The binder covered a surface made mostly of loops on a TlpA family protein disulfide reductase from Gammaproteobacteria. The patch combined aromatic side chains, accessible backbone and a few charged residues, with a helix and a strand also contributing.

Target sequence: MNRLLRPVVPMLLFACCVAQPVVAEPADFTLQDLSGKPVSLSDFRGRWVVVNFWASWCSPCVREIPELVTFQSNHPDVRVIGINFEEGSARDAAEFLRPFAVNFPNLKIGSMPLAPFEPLEGLPTTAIVDPDGEMVERYLGPMNAANLAATLARHADRSGGPE

Starting nanobody (VHH) sequence: QVQLVESGGGLVQAGGSLRLSCAASGFTEGIITTHWYRQAPGKEREWVAAIIISNGRTHYADSVKGRFTISRDNAKNTVYLQMNSLKPEDTAVYYCNVFAQLTPDIDYAYWGQGTQVTVSS

This is the structural model for those sequences.
């Protein structure tokens, strides 16, 4: 009885649990949008996602905003997400964006680092996330709508994505 | 060529005070923002305080409001963190972080090496 209770059956069950080794989790986060509604990166699985880090004090970020609006208009199958990377209220960020008529969600950064995107080397920073939730590129500097489209097309060609 | 050097860390009893300094050098373009972050053993790095250089506005994490004050001396290109009423929970390595416009197109992030603050009970 005691010798047969030693871990043969538990080892099979334990082996099933260990059959899922350390696999890099797809990128995910949940942040509040500027009205306080929670938005998760995982809500956009199946689509290419453009994650753009910006701040109102970042002049090149501000110059980039109209290009992101143009890109989103021309690529409705891609999801642009802005991350307001500054301390201050969501209301201040929403007021700042109002004259830009943005057509994509903006989320407020929290106090904890946003893996795998942080630490940032600077602003603006744009990360490309594929339909499976993998970050495939992190670009430092402003992008125009044409360069962003070309970047996505290169990644889609390698993975058989859209276009 | 650009440098951030933190100083002023040390061992202090609970209820005590320390002043941290972040001295910046080699920045030909202006610093836009300065932040303090901290990382306790076994925890993620967390934001503590910020100052926006252009307008002097300051922001604080809830855990430090009313106890910590961030300030700047433009003549010395130095930012300070005055830490009062210190608690054992404030024990961490404190990091200075700046964003600086070195080019028209990028605000680059820079980090100091950190300074240890230890608050004994």
């Amino acid at each position: 009885m005691n010798r047969l209770l030693r871990p043969v059956v538990p080892m099979l069950l334990f082996a099933c649990c260990v059959a899922q080794p350390v696999v890099a989790e797809p990128a995910d986060f949940t942040l509040q949008d500027l009205s306080g509604k929670p938005v998760s990166l995982s809500d956009f699985r199946g689509r290419w996602v453009v994650v753009n880090f910006w701040a109102s004090w970042c002049s090149p970020c501000v110059r980039e905003i109209p290009e992101l609006v143009t890109f989103q208009s021309n690529h409705p199958d891609v999801r642009v997400i802005g991350i307001n990377f500054e301390e201050g209220s969501a209301r201040d960020a929403a007021e700042f964006l109002r004259p830009f008529a943005v057509n994509f969600p903006n989320l407020k950064i929290g106090s904890m680092p946003l893996a795998p995107f942080e630490p940032l080397e600077g602003l603006p920073t744009t990360a490309i996330v594929d339909p499976d939730g993998e970050m495939v590129e992190r670009y430092l500097g402003p992008m125009n709508a044409a360069n962003l489209a070309a970047t996505l097309a290169r990644h889609a060609d390698r993975s058989g994505g859209p276009e | 060529q650009v440098q951030l050097v933190e100083s002023g860390g040390g061992l202090v009893q609970a209820g005590g005070s320390l002043r941290l300094s972040c001295a910046a050098s080699g920045f030909t373009e202006g610093i836009i923002t300065t932040h303090w972050y901290r990382q306790a053993p076994g925890k993620e790095r967390e934001w503590v305080a910020a100052i926006i250089i252009s307008n002097g506005r300051t922001h604080y994490a809830d855990s430090v409001k009313g106890r910590f004050t961030i300030s700047r001396d433009n003549a010395k290109n130095t930012v300070y963190l005055q830490m009062n009423s210190l608690k054992p929970e404030d024990t961490a390595v404190y990091y200075c972080n700046v964003f600086a416009q070195l080019t028209p197109d990028i605000d680059y992030a820079y980090w100091g090496q950190g300074t240890q603050v230890t608050v004994s009970s």

Structures and effects on binding were all computed predictions, not measurements. Numbering ran sequentially along each chain rather than by an antibody scheme.

At the start, the binder's CDR3 loop supplied much of the interface. Its F99 lay against target W57, F85, G122 and L123, while its D105 formed a salt bridge with target R63. Binder I106 and Y108 rested on target L140, and the backbones of binder D107 and A109 hydrogen-bonded to those of target L123 and E121. CDR1 touched target W57, CDR2 touched target E87, and the framework reached target E87, M112 and P113.

The first candidate, I32F/F99W, ranked far lower than the starting design. In CDR1, F32 still touched target W57, and in CDR3, W99 kept every partner of the phenylalanine, although binder A109 stopped packing against target E121. The larger rings may have fitted less comfortably, but the contacts explained little and neither substitution could be blamed alone.

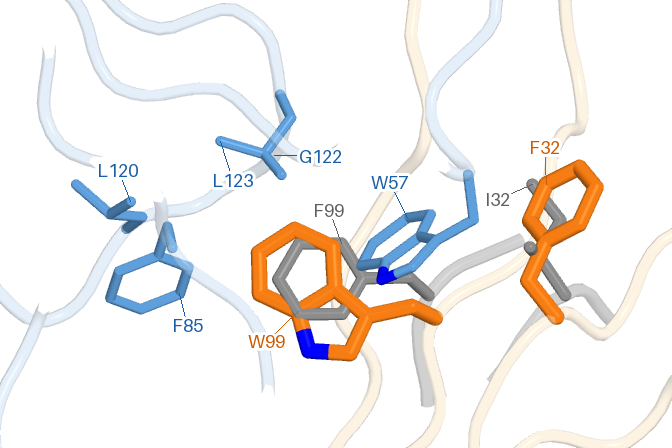
F99W and I32F beside target W57, F85, G122 and L123, with old side chains in gray, new ones in orange and target residues in blue. Only one of the repeated predictions is pictured each time, with dashes for its possible hydrogen bonds; a bond that most other predictions lack is treated as absent in the text.

With Y108I/A109S in CDR3, the modelled interface improved, and this became the running best. I108 only grazed target E121, G122 and L140, while S109 kept the backbone hydrogen bond to target E121 without the packing. Elsewhere, binder I52 met target W57, binder H59 met target G88, and binder D107 left target C58. A small shift of the whole binder may have helped, since the substituted positions showed no obvious gain.

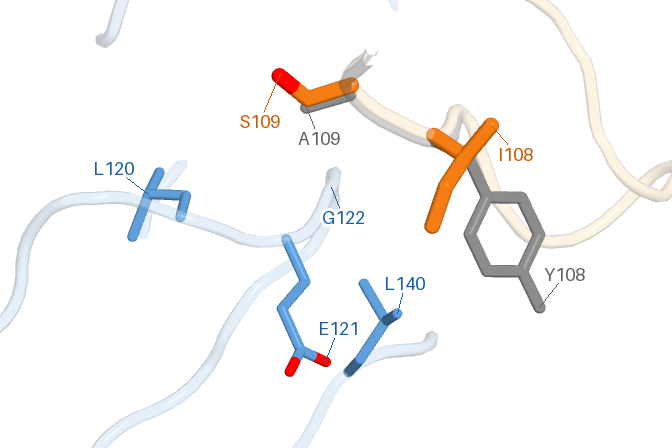
A109S and Y108I near target E121, G122 and L140.

H35R/A50R/D105M, spanning all three CDRs, had a negative predicted effect. R35 replaced the histidine's hydrogen bond and packing at target E87 with a salt bridge, while R50 scarcely reached the glutamate that alanine had packed against. M105 stayed on target P142 but, being uncharged, lost the salt bridge to target R63. That loss was one plausible cost.

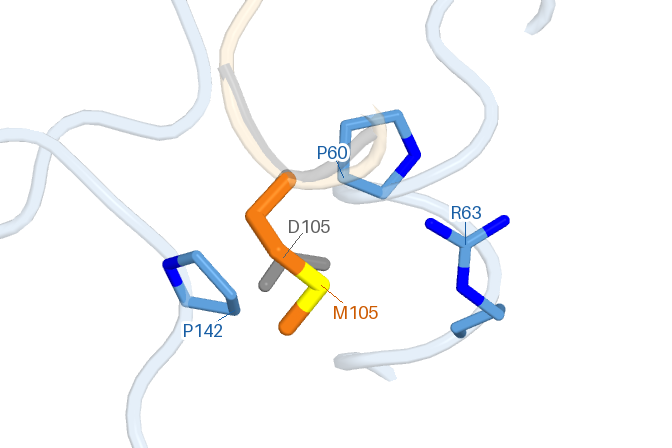
D105M with target P60, R63 and P142.

The modelled interaction got much weaker with A50K/D105Y. In CDR2, K50 formed a salt bridge with target E86 and a hydrogen bond to the backbone of target E87, whereas Y105 kept target P142 and lost target R63. Binder W47 also lost a backbone hydrogen bond to target S111, and binder I52 and H59 came off target W57 and E87, respectively. A long lysine in place of alanine may have displaced its neighbours, compounding the missing charge pair.

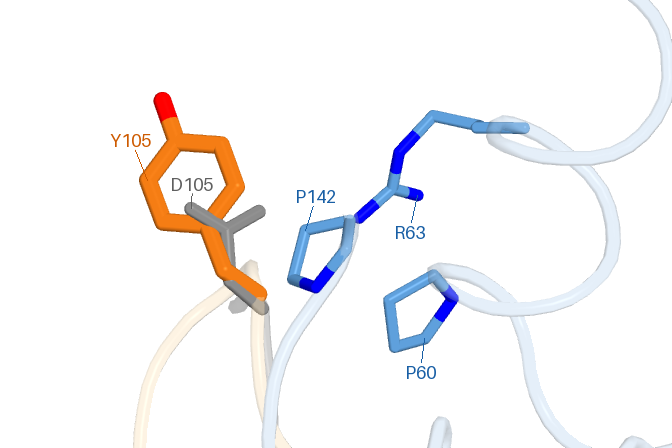
D105Y next to target P60, R63 and P142.

F99Y/D105F ranked lower than the running best. Y99 held target W57, G122 and L123 but no longer F85, and F105 touched target P142 without pairing with target R63. Binder H59 gained a hydrogen bond to the backbone of target G88, while binder I52 left target W57. The cause could have been the added hydroxyl in a nonpolar site, the lost salt bridge, or both.

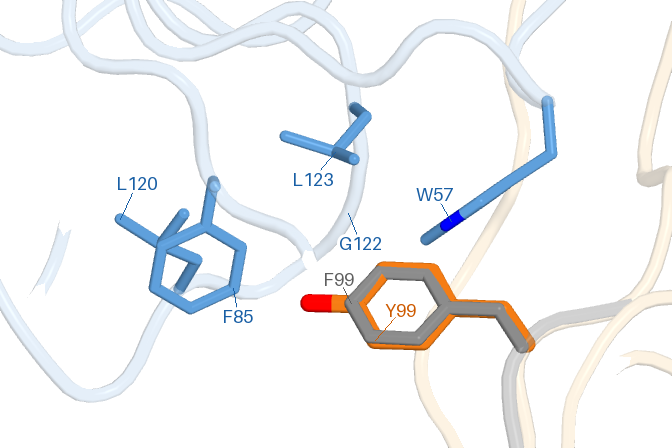
F99Y among target W57, F85, G122 and L123.

With I106W alone, the modelled interface deteriorated sharply. This CDR3 isoleucine had rested on target L140, and the candidate could not be placed reliably on the target. The indole was probably too large for a space that suited a compact aliphatic side chain.

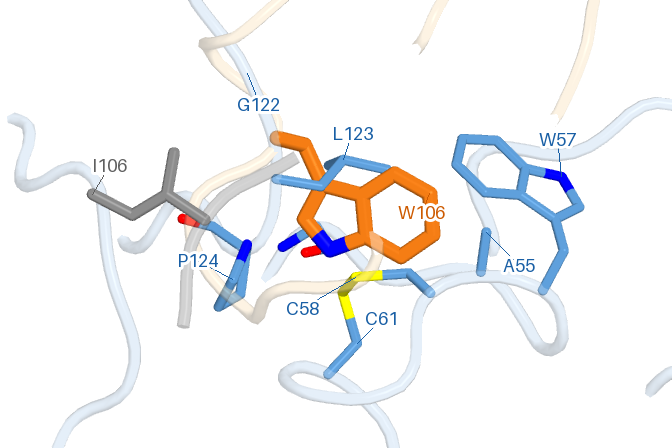
I106W laid onto the earlier design's pose, with target W57, C58, L123 and P124.

The predicted effect of T33K, in CDR1, was negative. The lysine kept the threonine's contact with target W57 and added a salt bridge to target E87, which also gained a hydrogen bond from binder W47. However, binder I52 lost target W57 and binder H59 lost target G88. The new polar contacts apparently did not repay the disturbed CDR2 packing.

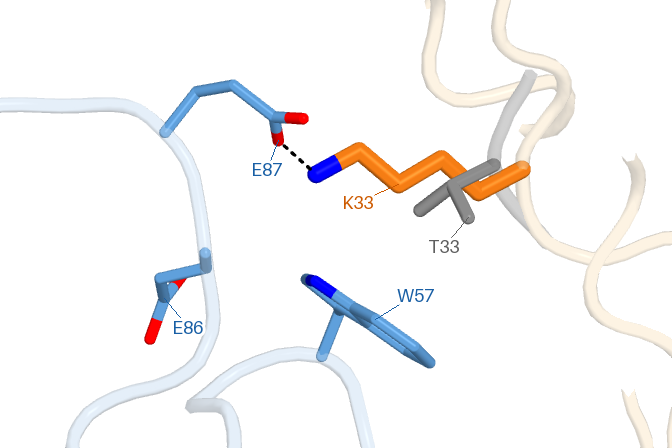
T33K beside target W57, E86 and E87.

A50P ranked far lower. Proline lay against target E87 just as alanine had, so the contacts did not account for the drop. Proline restricts the backbone and lacks an amide hydrogen, which may have strained the binder's strand at the start of CDR2.

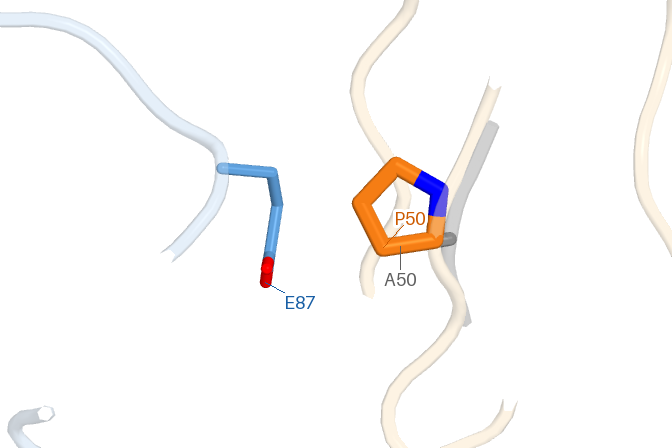
A50P next to target E87.

I52R, also in CDR2, made the modelled interaction stronger and joined Y108I/A109S in the running best. The arginine preserved the isoleucine's packing against target W57 and added a salt bridge to target E86, and binder D107 now touched target W57 as well. Arginine seemed to suit this spot because it can lie along an aromatic ring while offering its charge to a nearby carboxylate.

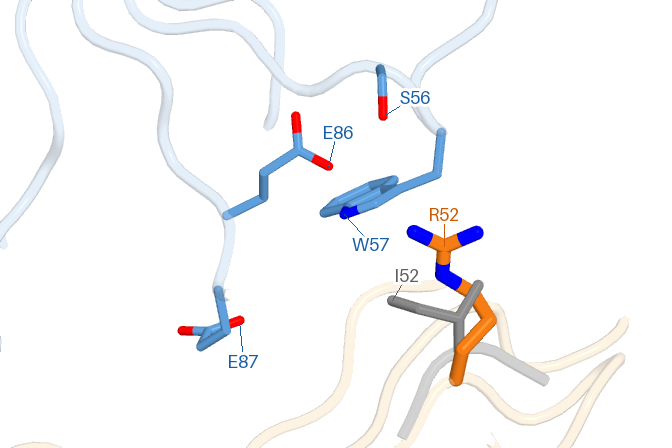
I52R with target S56, W57, E86 and E87.

F99R/P104S/D105N had a strongly negative predicted effect. No dependable binding arrangement emerged, so there were no new contacts to read. The substitutions removed the ring beside target W57 and F85, the rigid proline whose backbone bonded to target R63, and the charge paired with that arginine. Any of these could have contributed.

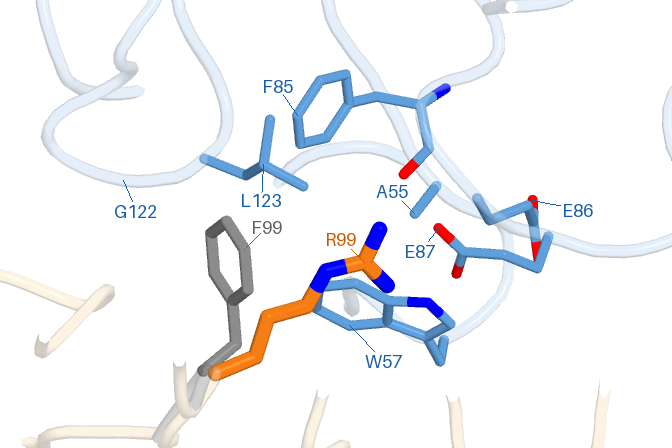
F99R laid onto the earlier design's pose, with target W57, F85, E87 and L123.

D107I left the ranking essentially unchanged and was not carried forward. The isoleucine kept both the contact with target W57 and the backbone hydrogen bond to target L123, and it also touched target C58. The aspartate's charge thus appeared dispensable, as might be expected where the hydrogen bond came from the main chain.

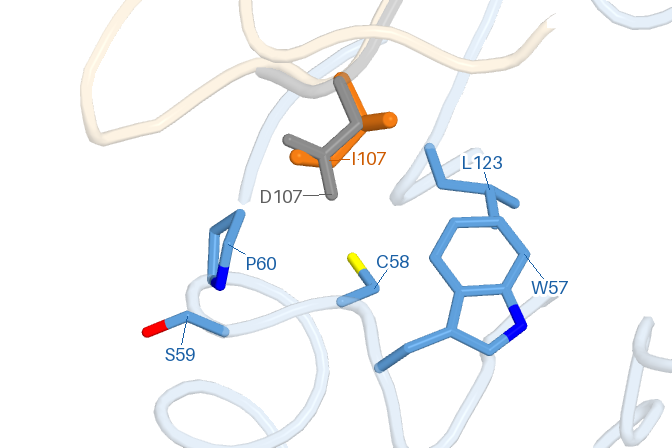
D107I near target W57, C58, P60 and L123.

F99R on its own made the modelled interaction far weaker. The phenylalanine had nestled among target W57, F85, G122 and L123, and without it the binder had no reliable position. This substitution was therefore enough to unsettle the modelled complex, probably because it put a charge into a largely nonpolar site.

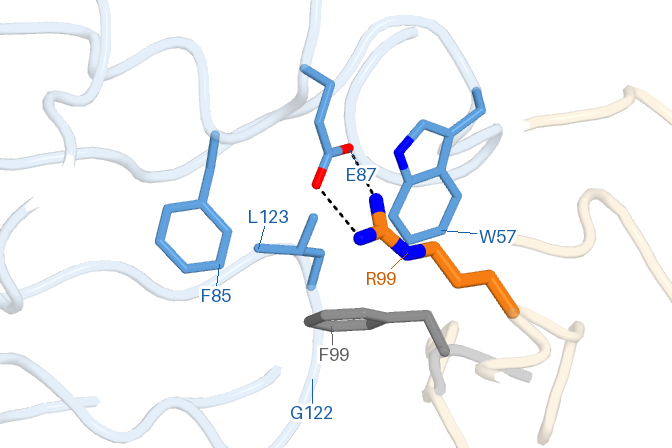
F99R among target W57, F85, G122 and L123.

Under T33I/R52L/F99I, the modelled interface deteriorated severely. All three original residues had touched target W57, R52 had also paired with target E86, and the candidate's placement was uncertain. Hydrophobicity alone seemed insufficient around this tryptophan, although the loss of the ring could not be separated from the other changes.

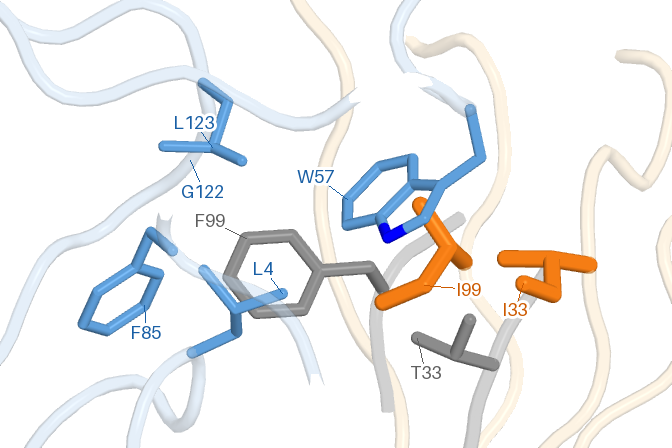
F99I and T33I with target W57, F85, G122 and L123.

The predicted effect of P104D was about neutral, and the running best stayed as it was. The aspartate made the same backbone hydrogen bond to target R63 and formed no salt bridge with it. A contact made through the backbone plausibly depended little on this change of side chain.

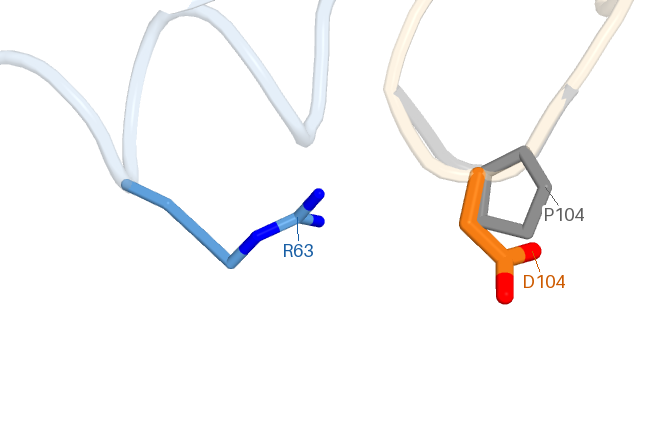
P104D beside target R63.

P104R/I106H ranked much lower. The original residues had bonded to target R63 and packed against target L140, respectively, but the candidate gave no trustworthy pose. R104 may have been repelled by the target arginine, and the more polar H106 may have been a poor partner for leucine.

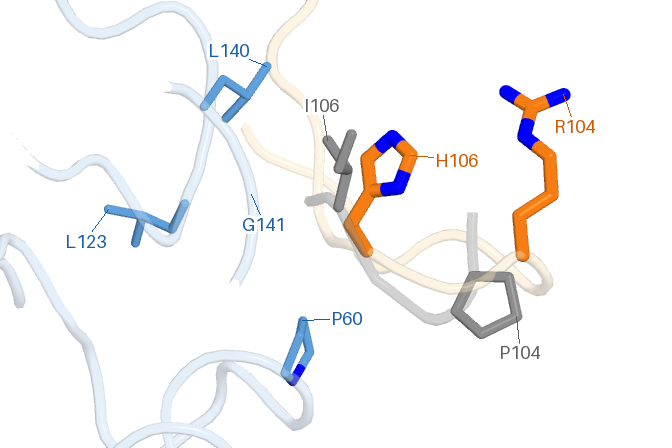
I106H and P104R near target P60, L123, L140 and G141.

H35K/D107I/I108Y had a positive predicted effect and became the running best. Where H35 had by then only brushed target E87, K35 packed against it and formed a salt bridge. I107 exchanged target W57 for C58 and P60 while keeping its backbone bond to target L123. The restored Y108 settled on target L140, and binder I106 regained target G141. Since D107I alone had been neutral, the gain probably involved K35, Y108 or the combination.

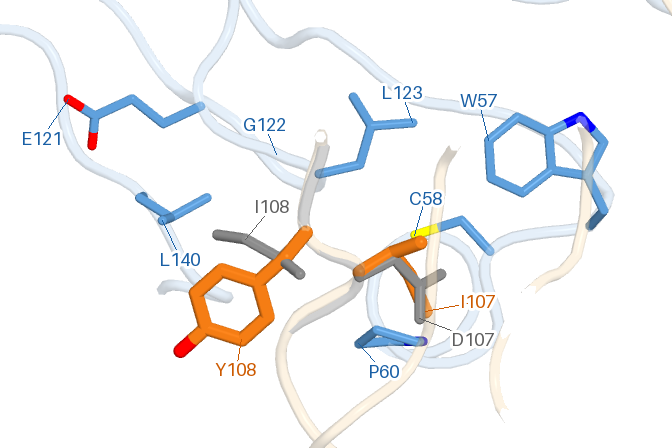
D107I and I108Y with target C58, P60, L123 and L140.

With H59N/Q101N/I107W, the modelled interaction weakened greatly. In CDR2, N59 kept target E87 but lost target G88, and in CDR3, N101 gave up the glutamine's faint contact with target S59 and P60. W107 retained the isoleucine's contacts and added target W57. These modest changes did not explain so large a drop, though crowding by the indole was possible.

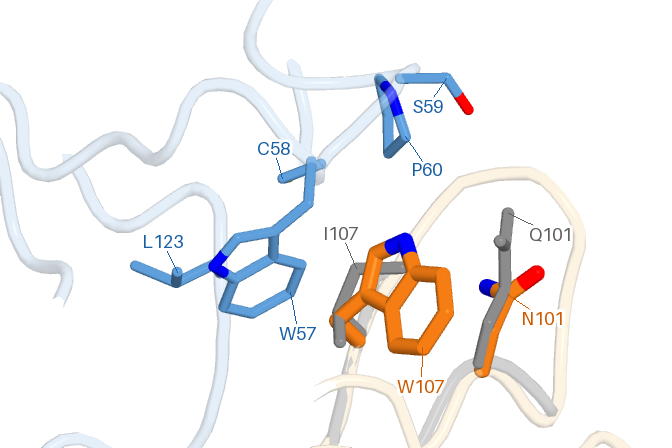
I107W and Q101N beside target W57, C58, S59 and P60.

The best design overall carried H35K/I52R/D107I/A109S, with the original tyrosine back at position 108. It ranked far higher than the start, and its interface was predicted with confidence. Its R52 still lay against target W57, although the salt bridge to target E86 was no longer seen.

Final sequence: QVQLVESGGGLVQAGGSLRLSCAASGFTEGIITTKWYRQAPGKEREWVAAIRISNGRTHYADSVKGRFTISRDNAKNTVYLQMNSLKPEDTAVYYCNVFAQLTPDIIYSYWGQGTQVTVSS

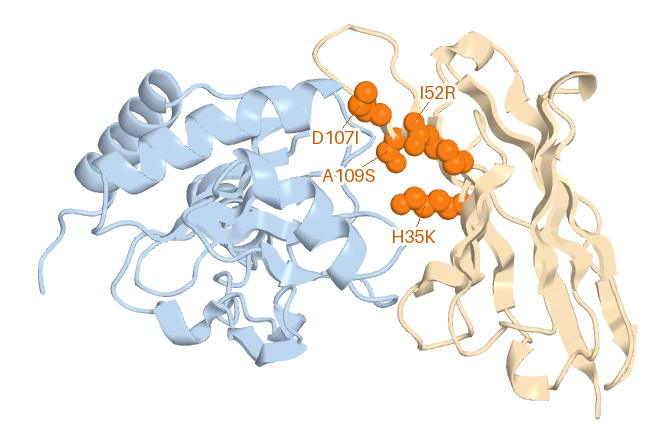
The whole final complex, with the target in pale blue, the binder in pale orange and the side chains that differ from the start as orange spheres.

For this target, the predictions favored a binder with phenylalanine at position 99, set against target W57, F85, G122 and L123, and a compact hydrophobic residue at 106, joined on target L140 by a tyrosine at 108. They favored keeping an aspartate at 105 opposite target R63, as every candidate without it ranked lower, though each carried other substitutions too. Binder positions 104, 107 and 109 supplied backbone hydrogen bonds to target R63, L123 and E121, and allowed some choice of side chain. Arginine at 52 suited the place where target W57 neighboured acidic residues, and lysine at 35 paired with target E87, with support only from a combined change.

The predictions argued against arginine at binder position 99, tryptophan at 106, proline at 50 and lysine at 33. Less directly, they also disfavored other replacements for F99 and long basic side chains in place of A50. A new salt bridge to the target's acidic loop was not enough by itself, and accompanied a predicted gain only when the surrounding contacts were largely preserved.